The target is UPF0102 protein CJ255_10935, from Chloroflexota.

Target sequence: MSGANTPLARRNLGLCGEAAAAAHLRRAGWHIIARNWRCSVGEIDLIAQRGGLLAFVEVRTRRAGMLQGPSPEESITPTKARRLVTLAYSYLEAAAIPPDSLWRIDLIAVELDYSGRVVRLTQIEHAVEGET

Starting binder sequence: MLFPFLEDFSVVAFLADERENYRLYWFIFENDNQTILVSAKLDENGDITVELGFQDGDLTPEQKAEIAEFAKEKARELAAAQ

The predicted pose of the binder on its target:
């Protein structure tokens, strides 16, 4: 008996959700700069650019019909927000991005059915809105 | 050597779901230009149905057939390696 909630199943689901989010961003005119970019403090799921704007994208994925856990669309916690900002600055430094460049942090929430079809995809722009 | 379209793709394959009456494998094909996800469902009769999950770009019928044949072949291998 396999369960949809095993650690391996959750990692594989996340990989699929990140792939779906990347496809969505490409169709919306974004160029994908990096996937799963790592530094000493963590990992950024997607980094994308459109014109002069750089987006650092957190991807949340679940299967359609899951009954527990917070909604993927829920606000990013203050702790996670601080980590994402730290990761964003780490990338800007590593890539020598000019300090007056436009950037933001977005959330993409993905719901997939059992065949991997995207049942719902929501992009929340400027998902990190302030500091605490 | 029957998969010329897929030669420049990396492939990640895994068991996505398993029930008494079927196994479901997902395949992510990816290169610099495209990302494609398909599922391969192996039922209790040994039949394999391949469905497109998503793609970012058009696929010709020939390309779709190649992806489906690849996924069926690999799903049989994964099931046999159990």
């Amino acid at each position: 008996m396999s369960g949809a909630n095993t650690p391996l199943a959750r990692r594989n689901l996340g990989l699929c959700g990140e792939a779906a989010a990347a496809a969505h961003l490409r169709r919306a005119g974004w160029h994908i700069i990096a996937r799963n970019w790592r530094c000493s403090v963590g990992e950024i799921d997607l980094i994308a650019q459109r014109g002069g704007l750089l987006a650092f994208v957190e991807v949340r994925t679940r299967r359609a019909g899951m009954l527990q856990g917070p909604s993927p669309e829920e606000s990013i916690t203050p702790t996670k927000a601080r980590r994402l900002v730290t990761l964003a600055y780490s990338y800007l430094e590593a890539a020598a991005i000019p300090p007056d460049s436009l950037w933001r942090i977005d959330l993409i929430a993905v719901e997939l059915d059992y065949s991997g079809r995207v049942v719902r995809l929501t992009q929340i722009e400027h998902a990190v809105e302030g500091e605490t | 050597m029957l998969f010329p379209f897929l030669e420049d793709f990396s492939v990640v394959a895994f068991l996505a779901d398993e029930r008494e009456n079927y196994r479901l494998y997902w395949f992510i094909f990816e290169n610099d230009n495209q990302t494609i996800l398909v599922s391969a469902k192996l039922d209790e009769n040994g039949d394999i149905t391949v469905e497109l999950g998503f793609q970012d770009g058009d696929l010709t019928p020939e390309q779709k057939a190649e992806i489906a044949e690849f996924a069926k072949e690999k799903a049989r291998e994964l099931a046999a390696a159990q």

Every structure and every verdict on binding here comes from a computed prediction, not a measurement.

Trial 1. Predict the outcome of the binder substitutions D17E/G53L on complex formation with the target.

Result: Complex formation is predicted to be disfavoured relative to the baseline, the best design so far, which stays unchanged. D17, in strand 1, only grazes target S2 and R63, and G53, in strand 4, grazes the target's S115–R117 loop. The variant cannot be placed reliably, so contacts offer no explanation.

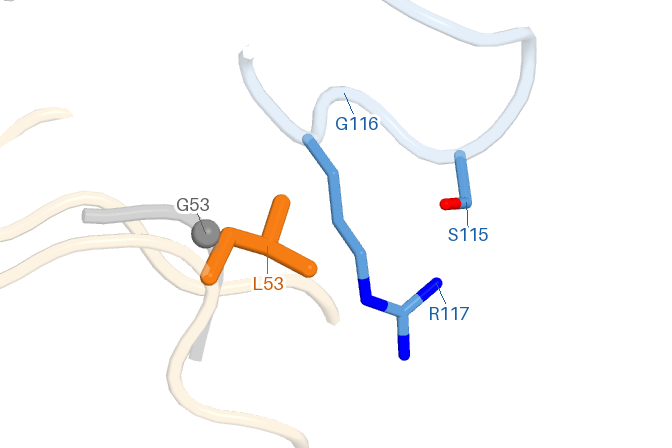
G53L beside target S115, G116 and R117, with the old side chain gray, the new one orange and target residues blue. The close-ups each come from a single predicted structure, whose polar contacts are dashed; the discussion ignores those that don't recur across predictions.

Trial 2. Tell me if W26N/L37I compromises binding.

Result: It doesn't; it is predicted to strengthen it, and both substitutions enter the baseline. In strand 2, W26 lies against target L13, C16, L112 and Y114–G116 and hydrogen-bonds to the Y114 backbone, whereas the small, polar N26 only skims this patch. In strand 3, I37 keeps leucine's contacts with target C16 and G116. Contacts are lost overall, so they do not explain the gain.

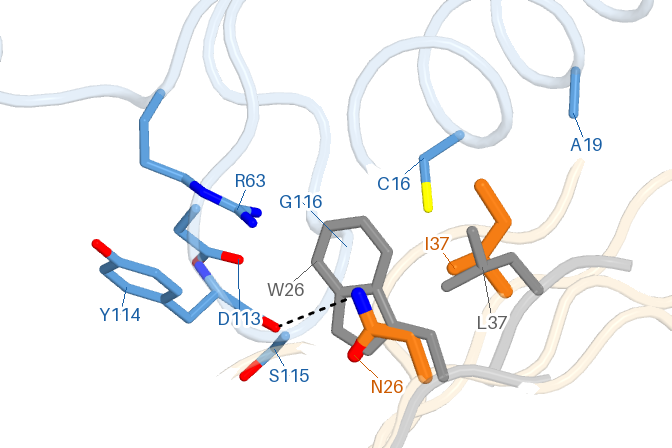
W26N/L37I with target C16, Y114, S115 and G116.

Trial 3. Does Q34T/G57Y make this a weaker binder of the target?

Result: Yes, much weaker by prediction, and the baseline stands. Before and after, position 34 in strand 3 only brushes target R26, and loop position 57 brushes target R27. Binder L24 moves from target Y114 to S115, but such small changes leave the drop unexplained.

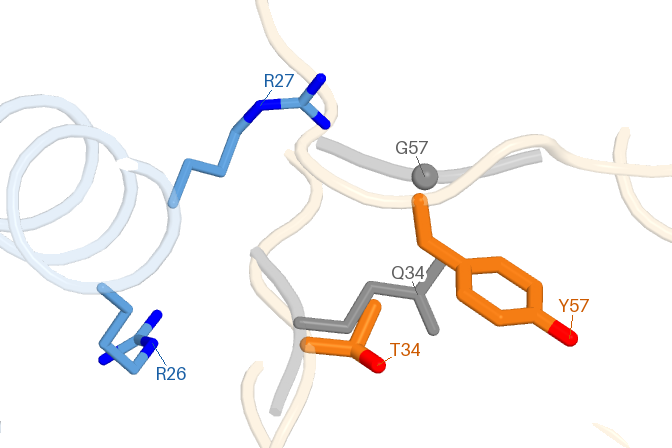
Q34T/G57Y with target R26 and R27.

Trial 4. Is E30L/I37T likely to be harmful to binding?

Result: Yes, it is predicted to be very harmful and is discarded. E30, in strand 2, rests on target A19 and forms a salt bridge with target R35, while I37 covers target C16 and G116. The variant has no dependable pose. Losing the charge pair or making a hydrophobic contact more polar could each be responsible.

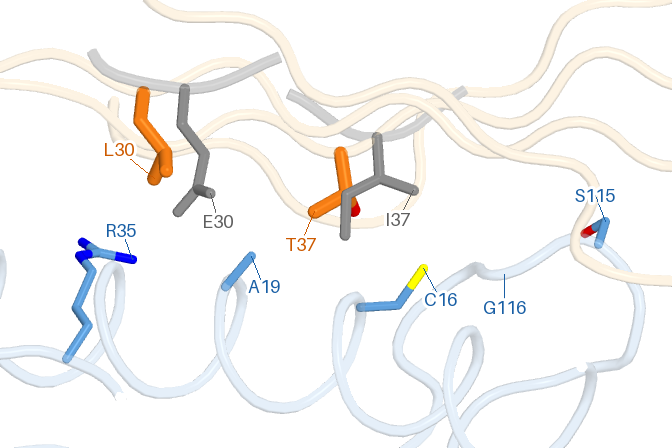
E30L/I37T with target C16, A19, R35 and G116.

Trial 5. Would the E30I/T35V variant be a stronger or a weaker candidate for binding the target?

Result: Weaker, the prediction suggests, so the baseline stays. I30 hardly reaches target R35 and cannot form a salt bridge. In strand 3, V35 keeps threonine's contact with target A19 but lacks the hydroxyl that bonds to target R26. Polar partners seem to suit these arginines, though the two losses cannot be separated.

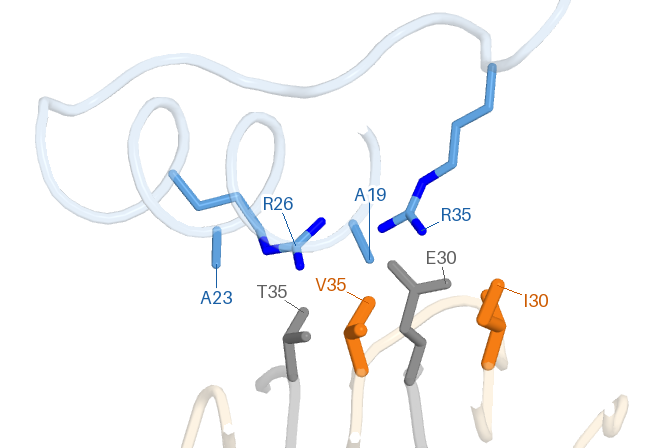
E30I/T35V with target A19, R26 and R35.

Trial 6. Classify the G53L variant as affinity-enhancing, affinity-reducing, or neutral toward the target.

Result: Affinity-enhancing, as modelled, and it joins the baseline. Where glycine only skims the target loop, L53 nestles against G116 and R117 and makes a backbone-to-backbone hydrogen bond with V118. Binder I28 also gains target A19. Leucine probably fills space and steadies the strand edge. Its poorer showing in trial 1 comes with D17E and a different baseline.

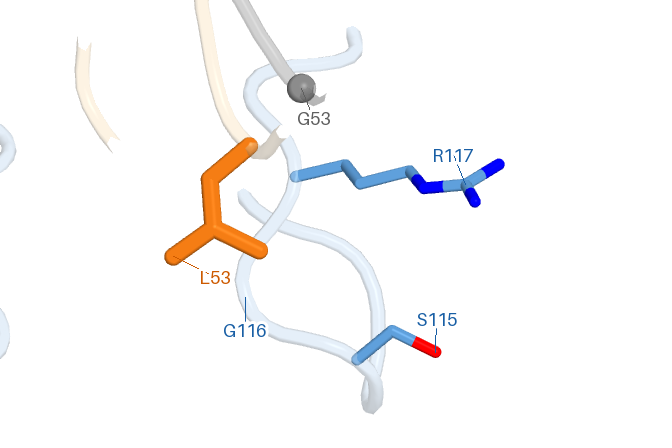
G53L with target S115, G116 and R117.

Trial 7. Predict the outcome of A16G on complex formation with the target.

Result: It is predicted to leave complex formation essentially unaffected and is not kept. A16, in strand 1, makes a backbone hydrogen bond to target N12, which G16 only grazes. That bond appears dispensable.

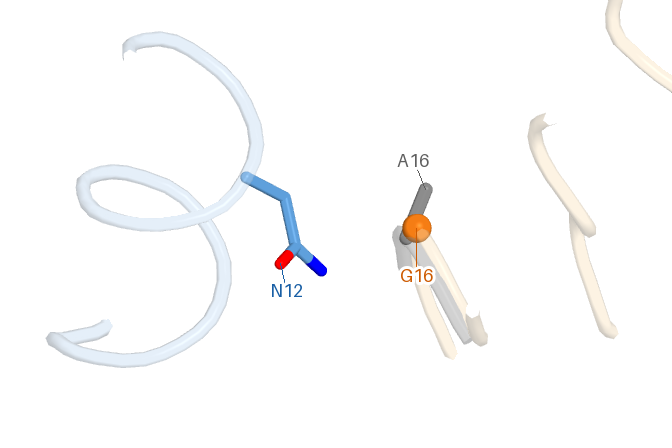
A16G with target N12.

Trial 8. Tell me if N33E/F54V compromises binding.

Result: Yes, predicted binding is severely compromised, and the baseline holds. Loop residue N33 has no steady contact, and E33 only brushes target R26. In strand 4, F54 covers target A20, A23 and V118, but V54 makes only glancing contacts, and binder L53 loses its bond to V118. The missing ring is a plausible cause, though this pair does not isolate it.

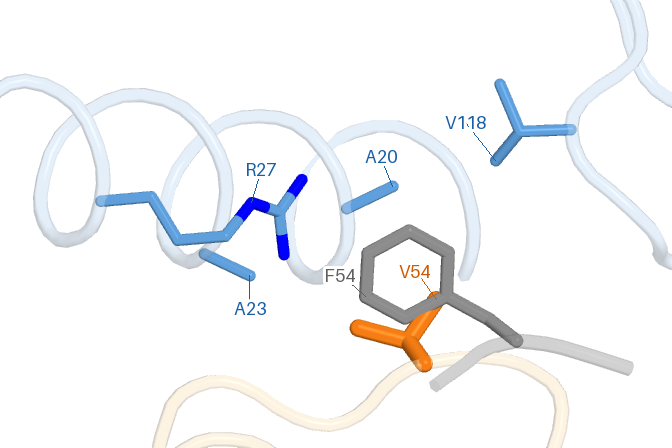
F54V with target A20, A23, R27 and V118.

Trial 9. Does L52S/L53K make this a weaker binder of the target?

Result: Yes, it is expected to be far weaker and is dropped. In strand 4, L52 skims target R117 and L53 lies against it. No reliable pose emerges for the variant. Lysine may be repelled by that arginine, or serine may destabilise the strand.

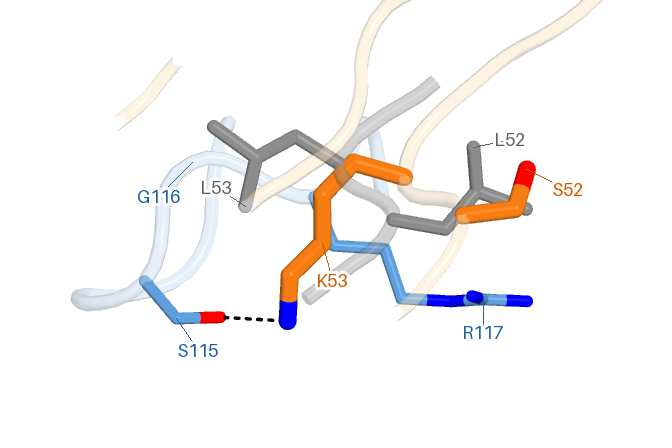
L52S/L53K with target S115, G116 and R117.

Trial 10. Is F14N/D17E likely to be harmful to binding?

Result: No, it is predicted to be neutral, and the baseline is retained. In strand 1, F14 contacts target N12 and L15, while N14 keeps only L15. Position 17 trades a glancing contact with target G3 for one with L8, which binder L15 now also meets. An aromatic ring seems unnecessary at 14.

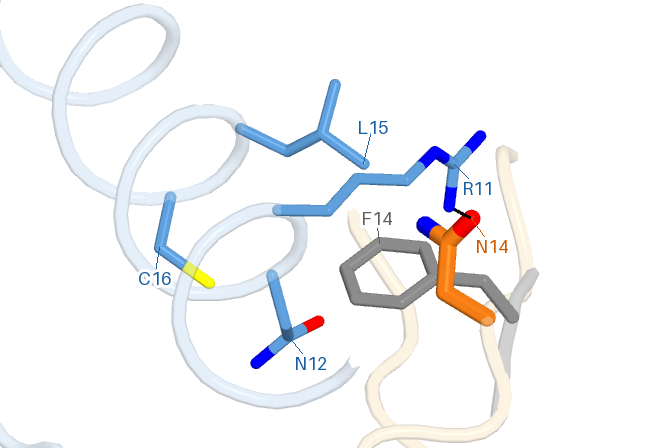
F14N with target R11, N12, L15 and C16.

Trial 11. Would the R19Y/L53F variant be a stronger or a weaker candidate for binding the target?

Result: Much weaker, going by the prediction, and it is set aside. R19, in strand 1, rests on target S2, and L53 fits against target G116 and R117. The variant cannot be placed with confidence. Phenylalanine may be too bulky there, but R19Y could equally be the cause.

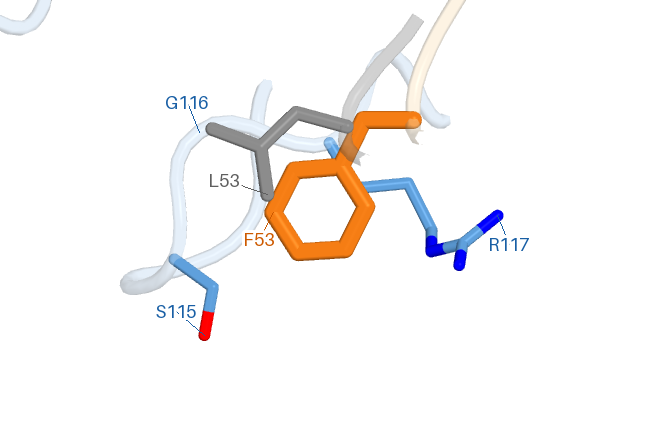
L53F with target S115, G116 and R117.

Trial 12. Classify the I37L variant as affinity-enhancing, affinity-reducing, or neutral toward the target.

Result: Strongly affinity-reducing in the model, so I37 stays. Both isomers contact target C16, but with leucine, binder I28 loses target A19. Shape evidently matters: β-branched isoleucine favours strands and may position its neighbours better. This hints that L37I contributes to the gain in trial 2.

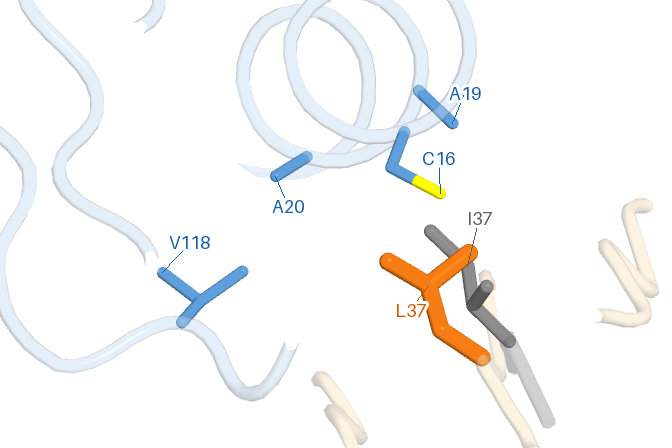
I37L with target C16, A19, A20 and V118.

Trial 13. Predict the outcome of D17E/G57L on complex formation with the target.

Result: Complex formation is predicted to be favoured, and both substitutions enter the baseline. D17 grazes target G3, while E17 has no steady partner. L57 leans on target R27, which glycine hardly reaches, and binder N33 gains a backbone hydrogen bond to R27. Leucine may suit arginine's hydrocarbon stem in a way the tyrosine of trial 3 does not, but neither substitution is tested alone.

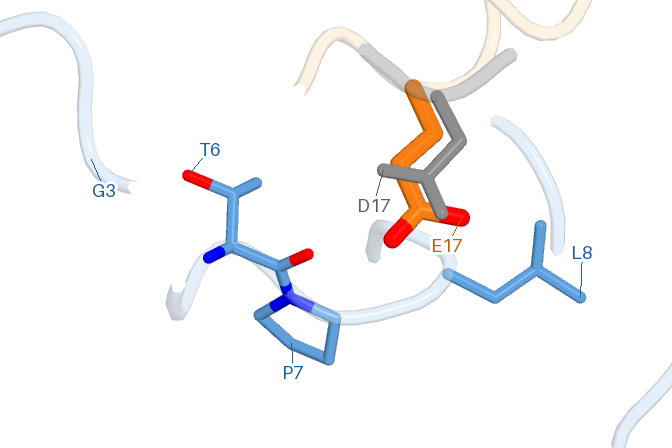
D17E with target G3, T6, P7 and L8.

Trial 14. Tell me if F54V compromises binding.

Result: Yes, modelled binding is badly compromised, and F54 stays. The ring spans target A20, A23 and V118, whereas valine only brushes A23. The binder shifts, with its I28 losing target A19 and its N33 losing target R27. The small alanines probably leave a hollow that takes a large side chain to fill.

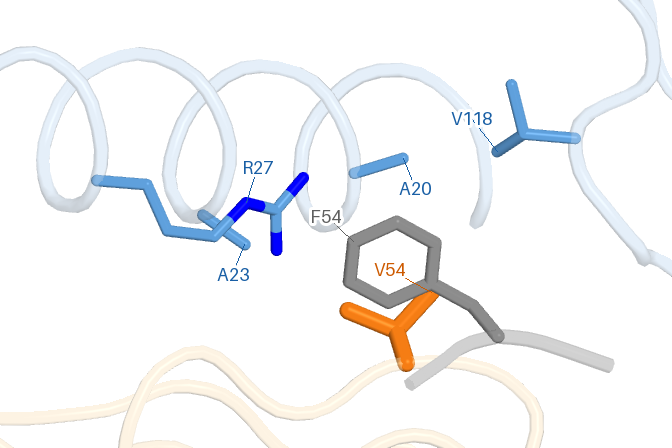
F54V with target A20, A23, R27 and V118.

Trial 15. Does N33E/D56N make this a weaker binder of the target?

Result: Yes, far weaker as computed, so the baseline is unchanged. Loop residue D56 contacts target A23 and R27 and forms a salt bridge with R27, while N56 keeps only A23. E33 lacks asparagine's backbone bond to R27, and binder L57 loses that arginine too. Either substitution might unravel this cluster.

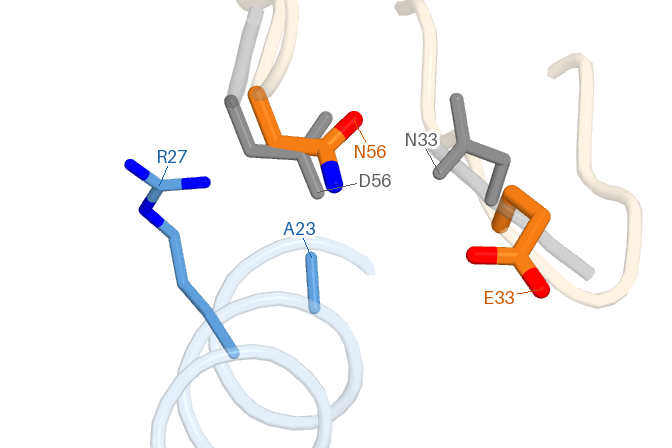
N33E/D56N with target A23 and R27.

Trial 16. Is E51F likely to be harmful to binding?

Result: Yes, it is predicted to be harmful and is not adopted. E51, in strand 4, hydrogen-bonds to target S115 and lies along R117, whereas F51 only skims R117. A carboxylate apparently suits this polar, positive spot better than a ring does.

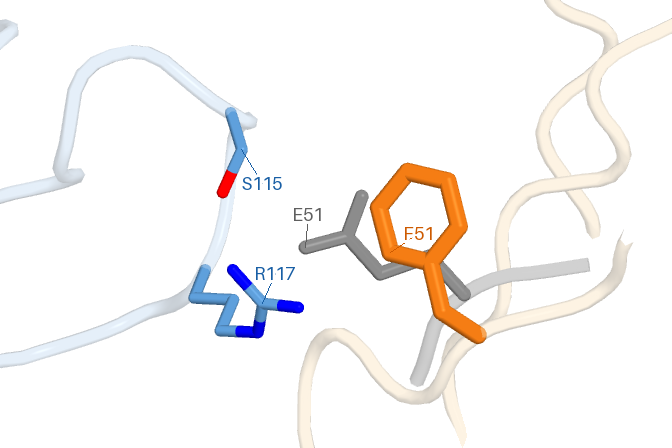
E51F with target S115 and R117.

Trial 17. Would the L24I/D56N variant be a stronger or a weaker candidate for binding the target?

Result: Far weaker, the model suggests, and the baseline remains. Position 24, in strand 2, has no steady target contact with either side chain. N56 again loses the salt bridge to target R27, and binder N33 loses its bond there, making D56N the likelier cause.

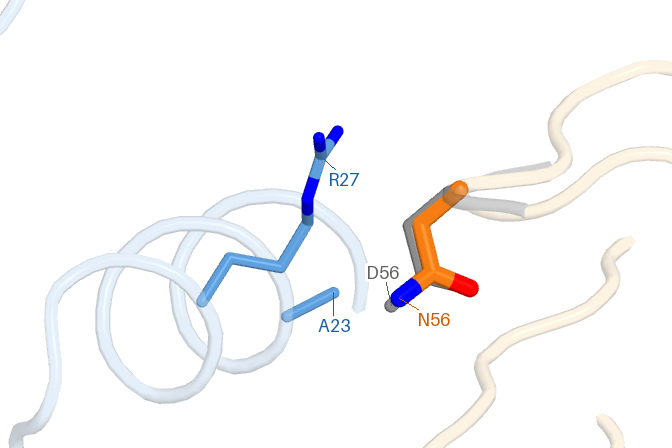
D56N with target A23 and R27.

Trial 18. Classify the D56N variant as affinity-enhancing, affinity-reducing, or neutral toward the target.

Result: Strongly affinity-reducing by prediction, so D56 stays. Asparagine is similar in size but uncharged. It keeps target A23, yet binder positions 33, 56 and 57 all lose target R27. The salt bridge appears to organise this cluster, and its loss could account for trials 15 and 17.

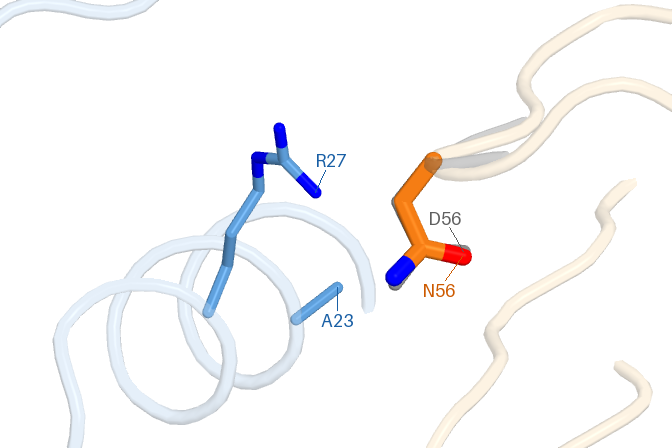
D56N with target A23 and R27.

The best design overall is the baseline from trial 13, carrying D17E/W26N/L37I/G53L/G57L. It is predicted to bind far better than the start, with a confidently modelled interface.

Final binder sequence: MLFPFLEDFSVVAFLAEERENYRLYNFIFENDNQTIIVSAKLDENGDITVELLFQDLDLTPEQKAEIAEFAKEKARELAAAQ

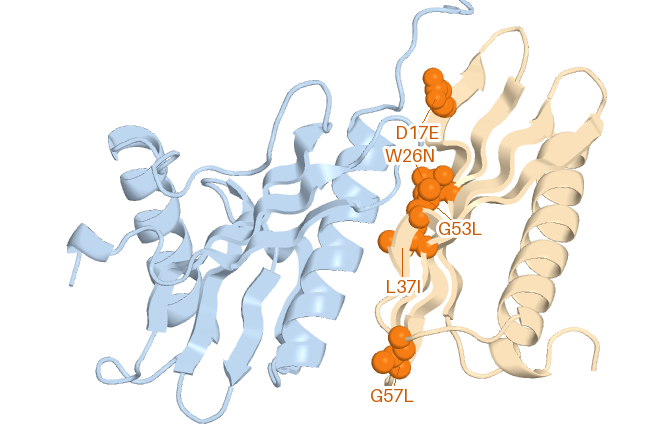
The whole final complex, with the target pale blue, the binder pale orange and side chains that differ from the start as orange spheres.

The predictions favour a well-fitted hydrophobic surface against the target's helical residues L15, C16, A19, A20 and A23. Binder F54 supplies the large ring, I37 the branched shape and I28 further packing. At the target's G116–V118 loop, they favour leucine at binder position 53, with its backbone hydrogen-bonded to V118.

Around this core, the predictions favour acidic side chains facing the target's arginines: D56 at R27, E51 at S115 and R117, and, less certainly, E30 at R26 and R35. Binder N33 and L57 add contacts to R27, while positions 14 and 16 appear tolerant.

The clearest substitutions to avoid are F54V, I37L, D56N and, to a lesser degree, E51F. Lysine or phenylalanine at 53, tyrosine at 57 and hydrophobic residues at 30 are also suspect, though each is tested only alongside another substitution.